Scientist: This site on bacterial holo-[acyl-carrier-protein] synthase mixes charged side chains, which are costly to strip of water, with hydrophobic ones that favor burial. How does a nanobody accommodate both?

The target is: MLHITGRVRGVGTDIVALQRIAEVCERHPRFPHRILTDAEYAYCQQGKKSFLQHLAGRFAAKEAIIKALGHKVPWRDMEILNHPSGQPYVNLTGEAAERAQGGKIHVSIAHEPTFAIAVAIWEGE

The starting nanobody is: EVQLVESGGGLVQPGGSLRLSCAASGFNISFYIMSWVRQAPGKGLEWIGRIFNPSIIKYNPSLKSLVTISRDNSKNTLYLQMNSLRAEDTATYYCATLIFTPKKPGMRYWGQGTTVTVSS

A model of the two together, with the target as the first chain:
């Protein structure tokens, strides 16, 4: 259940085609490591969804976070993991944490066979 | 151990059809990008196409009308259907995949290939 008790300071959304992500991965084999933390990378190789579906979802979610914050931040400063329920949560470090100003980031991710969509909400203290 | 084994090649007459198979082991093909590539005698590699899932398939535009890529996840097998074959389609056909691990960038694996000869 999403719990917001502070002010909403930003909202971002993004949609990404899995074909675009597939093309980037073929051209740049290091792309997943540029986007994902080690923990995210390990998670993306588990479960029922393919690595590409998980990667596309994280990519969309991180783009949405950047839009919600209004500033570009390093990809690996944003870490999206999952509770046992499957619900995603966000850990921020470095520049991303600084831009969030002590607030929280909430994300939701949805998948289809050909694309992923994400929304991010930045909640202030 | 990742392995890709192509089969189904052979001699076929012009205008004929042939279906190639690529049996995969050591990984689940439904999780990764699978590709077909061919090499005619004395020529460079020519990309045929790739599949990630039935909704995400891309073909070499010059071959699109002649080939169909599919897979059977229950058999962990990739297929290449070729129709209206011509002498210029004579080549060794390879399947390939790009596999990611936590400690390494994406690694490309290749099969040994299966040879198709189109001749009268």
């Amino acid at each position: 259940m999403l719990h917001i008790t502070g002010r909403v300071r930003g909202v971002g959304t993004d949609i990404v085609a899995l074909q675009r992500i597939a093309e980037v991965c073929e051209r740049h084999p290091r792309f997943p490591h540029r986007i994902l933390t080690d923990a995210e990378y390990a998670y993306c190789q588990q479960g029922k969804k393919s690595f590409l579906q998980h990667l596309a979802g994280r990519f969309a979610a991180k783009e949405a976070i950047i839009k919600a914050l209004g500033h570009k931040v390093p990809w690996r400063d944003m870490e999206i993991l999952n509770h046992p329920s499957g619900q995603p949560y966000v850990n921020l470090t470095g520049e991303a944490a600084e831009r969030a100003q002590g607030g929280k980031i909430h994300v939701s991710i949805a998948h289809e066979p050909t694309f992923a969509i994400a929304v991010a909400i930045w909640e202030g203290e | 151990e990742v392995q890709l084994v192509e089969s189904g090649g052979g001699l076929v007459q012009p205008g004929g059809s042939l279906r190639l198979s690529c049996a995969a082991s050591g990984f689940n093909i439904s999780f990764y990008i699978m590709s077909w590539v061919r090499q005619a005698p004395g020529k460079g590699l020519e990309w045929i196409g790739r599949i990630f899932n039935p909704s995400i398939i891309k073909y070499n535009p010059s071959l699109k009308s002649l080939v169909t890529i599919s897979r059977d996840n229950s058999k962990n097998t990739l297929y290449l259907q070729m129709n209206s074959l011509r002498a210029e389609d004579t080549a060794t056909y390879y399947c390939a995949t790009l596999i990611f691990t936590p400690k390494k960038p994406g690694m490309r694996y290749w099969g040994q290939g299966t040879t198709v000869t189109v001749s009268s």

Colleague: Every structure and binding effect here is computed, not measured. Numbering is sequential along each chain, with no antibody scheme.

Scientist: Take binder swaps R to N at position 50, K to N at 58, P to Q at 102 and K to L at 103. Is that a predicted improvement?

Colleague: No, a step backward, so the start remains the working design. Binder R50 forms salt bridges with target E23 and E26, and binder K58 with E23. Neutral asparagines cannot, which may explain the loss, but the mutant has no reliable pose.

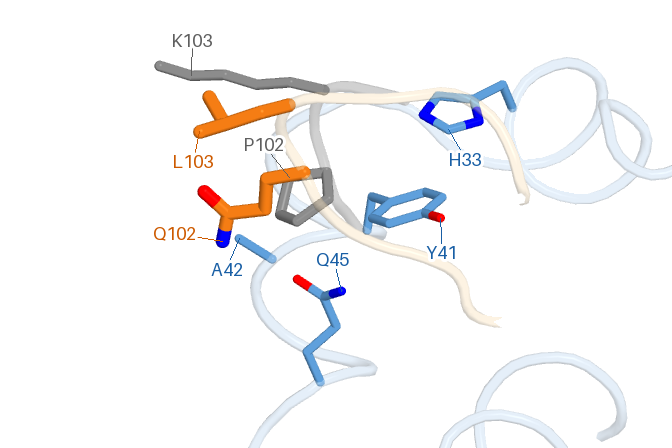
P to Q at position 102 and K to L at 103 near target H33, Y41 and Q45, with old side chains gray, new ones orange and target residues blue. The close-ups each come from a single predicted structure, whose polar contacts are dashed; only those that persist from model to model count as bonds in the text.

Scientist: Is the binder worse after F to L at position 52 and S to A at 55?

Colleague: No, it is predicted to bind better, and both swaps stay. In CDR2, position 52 trades target S50 and Q53 for L18 and A22, keeping target L52. These nonpolar neighbors plausibly suit leucine. Position 55 only grazes the target either way, though its share is unresolved.

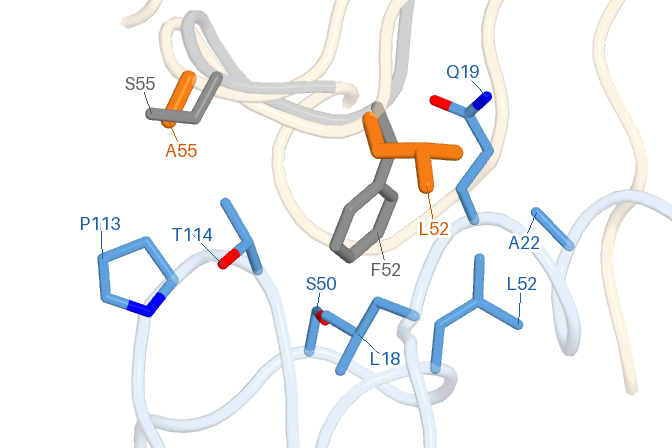
F to L at position 52 and S to A at 55 near target L18, A22, L52 and P113.

Scientist: Does F to L at position 31 gain or lose affinity?

Colleague: Predicted affinity holds, and the swap is not kept. Both residues in this CDR1 position rest against target S50, so the ring seems dispensable, as does a backbone hydrogen bond to target F51.

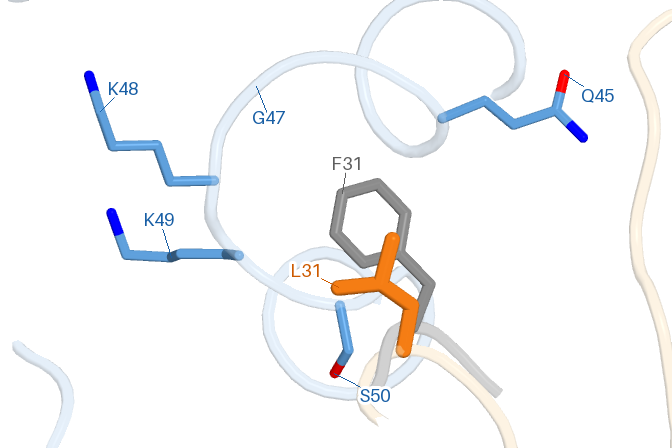
F to L at position 31 beside target K49 and S50.

Scientist: Is I to L at position 56 likely to make the binder stickier?

Colleague: Yes, it is predicted stickier and becomes the working design. Leucine keeps target L18 and T114 but leaves Q19. Its different branching may fit better; the contacts alone don't explain the gain.

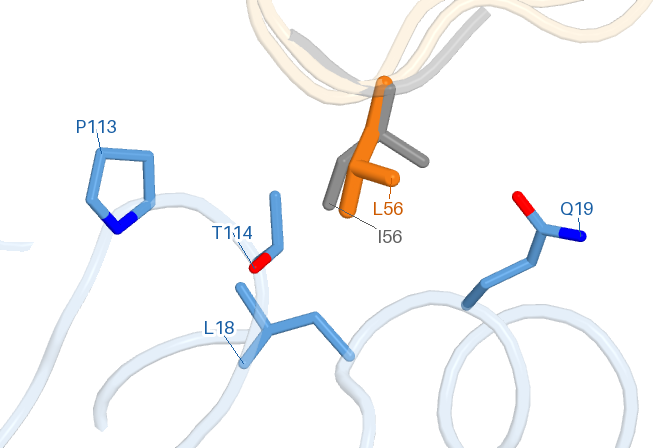
I to L at position 56 near target L18, Q19 and T114.

Scientist: Can the mutant with I to L at position 33 out-bind the working design?

Colleague: No, it ties in the prediction, so isoleucine stays. Both isomers touch target A22, E26 and L52. Binder R50 loses its bridge to target E23 without evident cost.

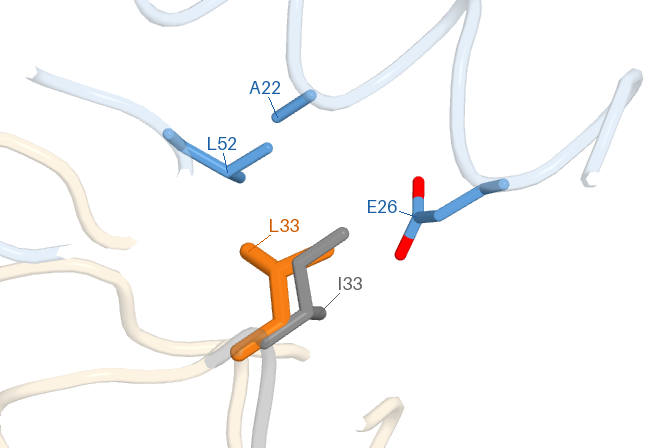
I to L at position 33 near target A22, E26 and L52.

Scientist: Are Y to F at position 32 and K to Q at 58 a predicted improvement?

Colleague: No, a step backward, and neither stays. Position 32 lets go of target F51, while glutamine at 58 touches target Q19 instead of pairing with E23. Either loss could be responsible.

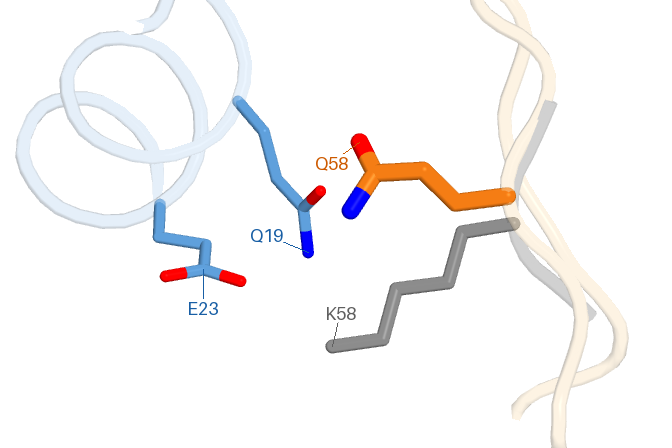
K to Q at position 58 near target Q19 and E23.

Scientist: Is binding worse after F to I at position 100 and K to T at 103?

Colleague: Yes, predicted binding is far worse, and both are dropped. In CDR3, F100 nestles among target C25, P32, Y41 and F51, whereas binder K103 only brushes target H33. Isoleucine may underfill that pocket, but no dependable pose confirms it.

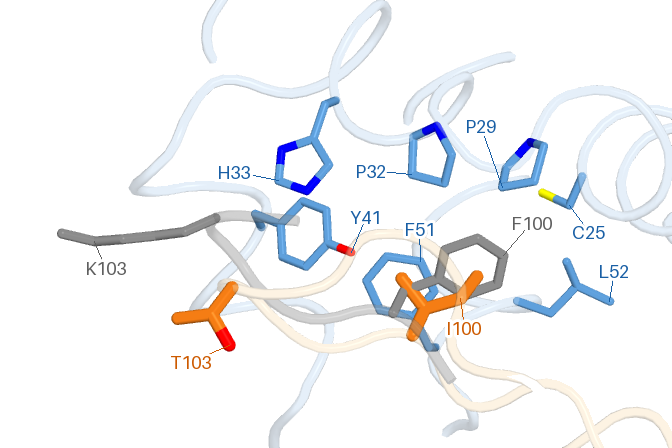
F to I at position 100 and K to T at 103 near target C25, H33, Y41 and F51.

Scientist: Does affinity rise or fall with L to F at position 98, F to W at 100, P to K at 102 and G to K at 106?

Colleague: It is expected to fall sharply, so none is kept. Binder L98 lies against target C25 and E26, binder P102 against target Y41 and Q45. Four larger side chains may crowd this loop, though the mutant cannot be placed confidently.

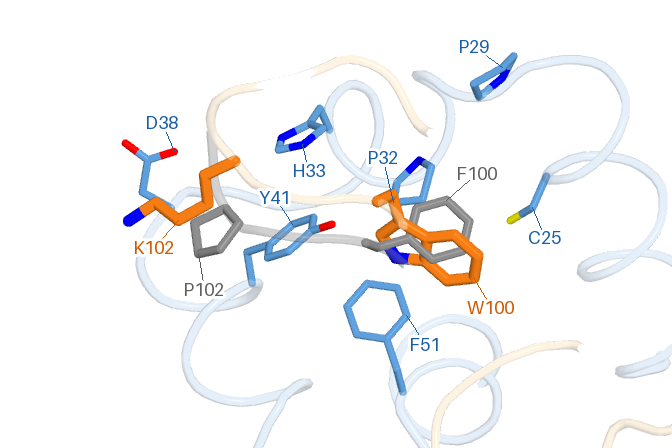
F to W at position 100 and P to K at 102 near target P32, D38, Y41 and F51.

Scientist: Does G to A at position 106 make it stickier?

Colleague: No, predicted binding is about unchanged, and glycine stays. Alanine preserves the backbone hydrogen bond to target P29 and adds packing there, while binder Y32 loses target F51. A methyl seems merely tolerated.

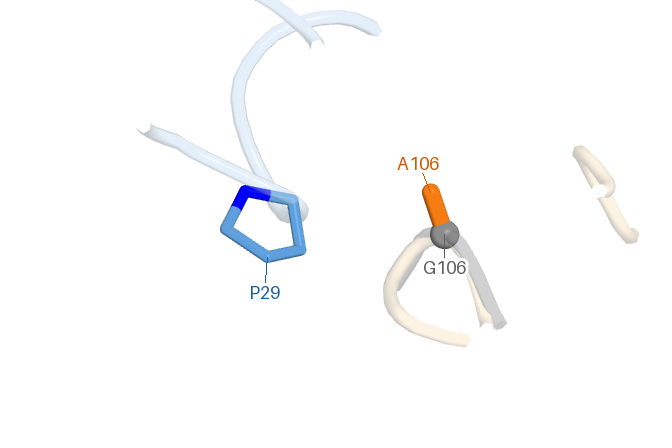
G to A at position 106 beside target P29.

Scientist: Can F to L at position 31, P to E at 54, T to P at 101 and G to A at 106 together out-bind the working design?

Colleague: Yes, by a large predicted margin, and all four stay. Position 101 keeps its backbone hydrogen bond to target Y41 and loses one to H33, while binder F100 gains one to target Y41. Position 54 makes no lasting contact either way. The swaps at 31 and 106 tie individually, so proline may stiffen CDR3 usefully, or the swaps may cooperate.

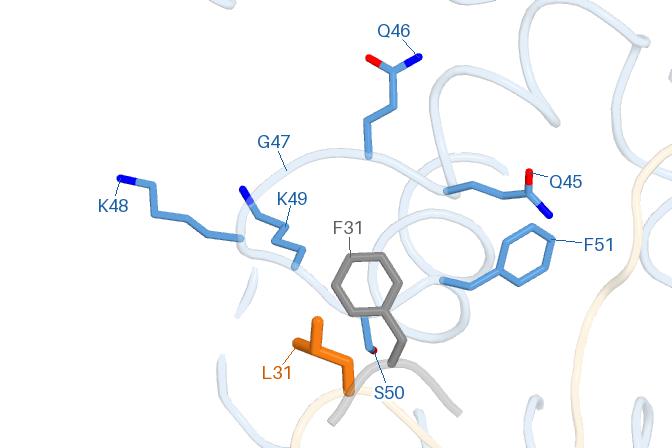
F to L at position 31 near target K49, S50 and F51.

Scientist: Are L to H at position 56, L to H at 98 and K to Y at 104 a predicted improvement?

Colleague: No, a large step backward, and all are discarded. The leucines cover target T114, C25 and E26, and binder K104 bonds through its backbone to target H33. Polar histidines may pack poorly here, but no trustworthy pose emerges.

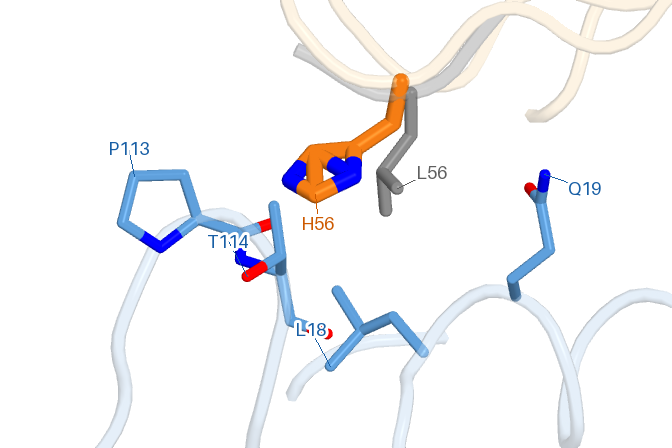
L to H at position 56, laid onto the earlier design's pose, near target L18 and T114.

Scientist: Is the binder worse after S to P at position 35 and N to H at 53?

Colleague: Yes, far worse in the prediction, so neither stays. Histidine leans on target P113 and T114 but loses asparagine's hydrogen bond to the P113 backbone. Position 35 hardly reaches the target, yet proline could distort the nanobody's strand there.

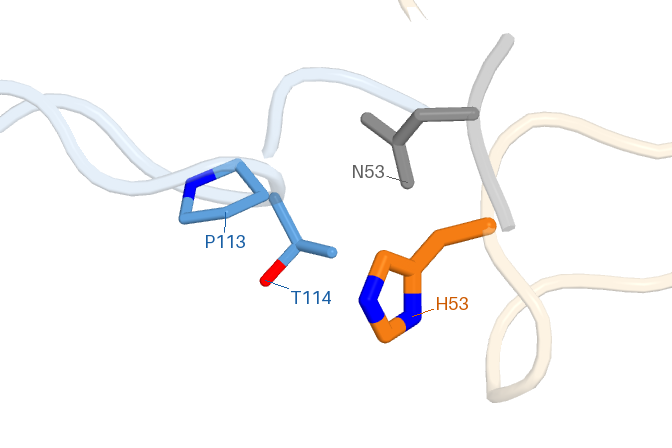
N to H at position 53 beside target P113 and T114.

Scientist: Does L to K at position 98 gain or lose affinity?

Colleague: It is predicted to lose a great deal, so leucine stays. Lysine trades packing against target C25 and E26 for a salt bridge to E26, and binder R50 loses its own bridge there. The new charge apparently displaces an existing partner while sacrificing nonpolar contact.

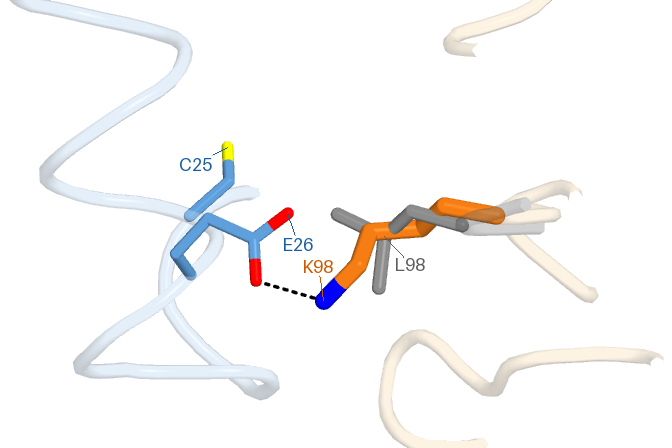
L to K at position 98 near target C25 and E26.

Scientist: Do I to L at position 33, A to E at 55 and R to Y at 108 make it stickier?

Colleague: Yes, predicted stickier, and all three carry forward. Binder Y108 hydrogen-bonds to target E26, which arginine scarcely reaches. Binder E55 settles against target P113 and T114, where alanine only skims T114. Position 33 keeps target L52 but loses A22. Either new interaction could contribute.

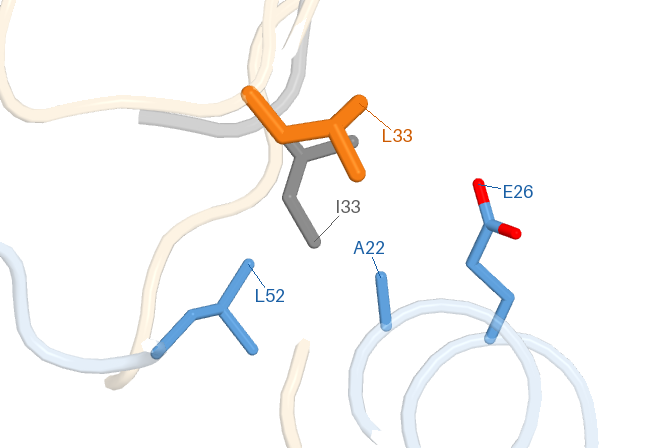
I to L at position 33 near target A22, E26 and L52.

Scientist: Can R to N at position 50, E to A at 55 and A to I at 106 out-bind the working design?

Colleague: No, that mutant is predicted to fall far short and is dropped. Isoleucine reaches beyond target P29 to C25 and P32, but position 50 loses its bridge to target E23, position 55 loses its packing, and binder F100 loses target C25 and a hydrogen bond to Y41. Isoleucine may be crowding the phenylalanine.

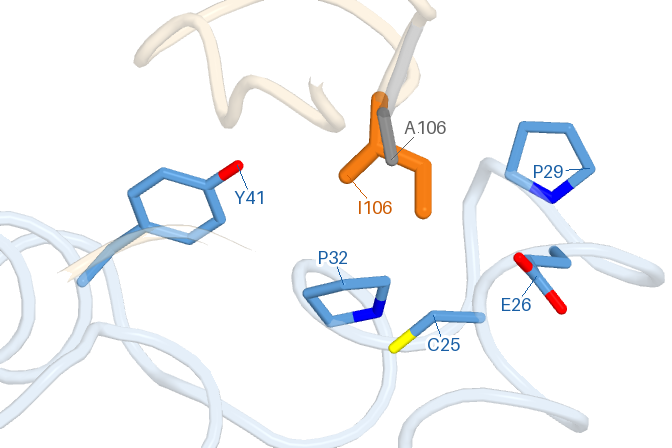
A to I at position 106 near target C25, P29 and P32.

Scientist: Which design is best overall?

Colleague: The working design, predicted to bind far better than the start, with a confidently modelled interface: EVQLVESGGGLVQPGGSLRLSCAASGFNISLYLMSWVRQAPGKGLEWIGRILNEELIKYNPSLKSLVTISRDNSKNTLYLQMNSLRAEDTATYYCATLIFPPKKPAMYYWGQGTTVTVSS

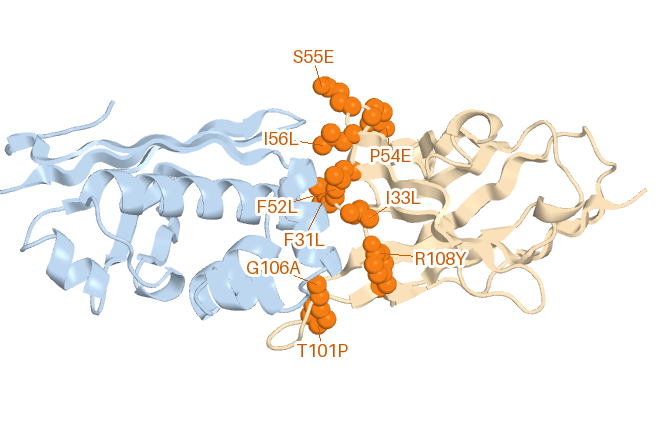
The whole final complex, target pale blue and binder pale orange, with side chains that differ from the start as orange spheres.

Scientist: What does this target want from a binder?

Colleague: The predictions favor binder F100 in the pocket of target C25, P32 and F51, with leucines at binder positions 52, 56 and 98. They favor positive R50 and K58 facing target E23, and hydrogen-bonding N53 and Y108 facing target P113 and E26. Binder E55 and P101 also appear in favored combinations, though only the leucines at 56 and 98 show an advantage in single swaps. The predictions argue against lysine at 98 and, less cleanly, against neutralizing 50 or 58, resizing 100, bulk at 106 or proline at 35. A new contact seems a poor trade when it displaces established ones.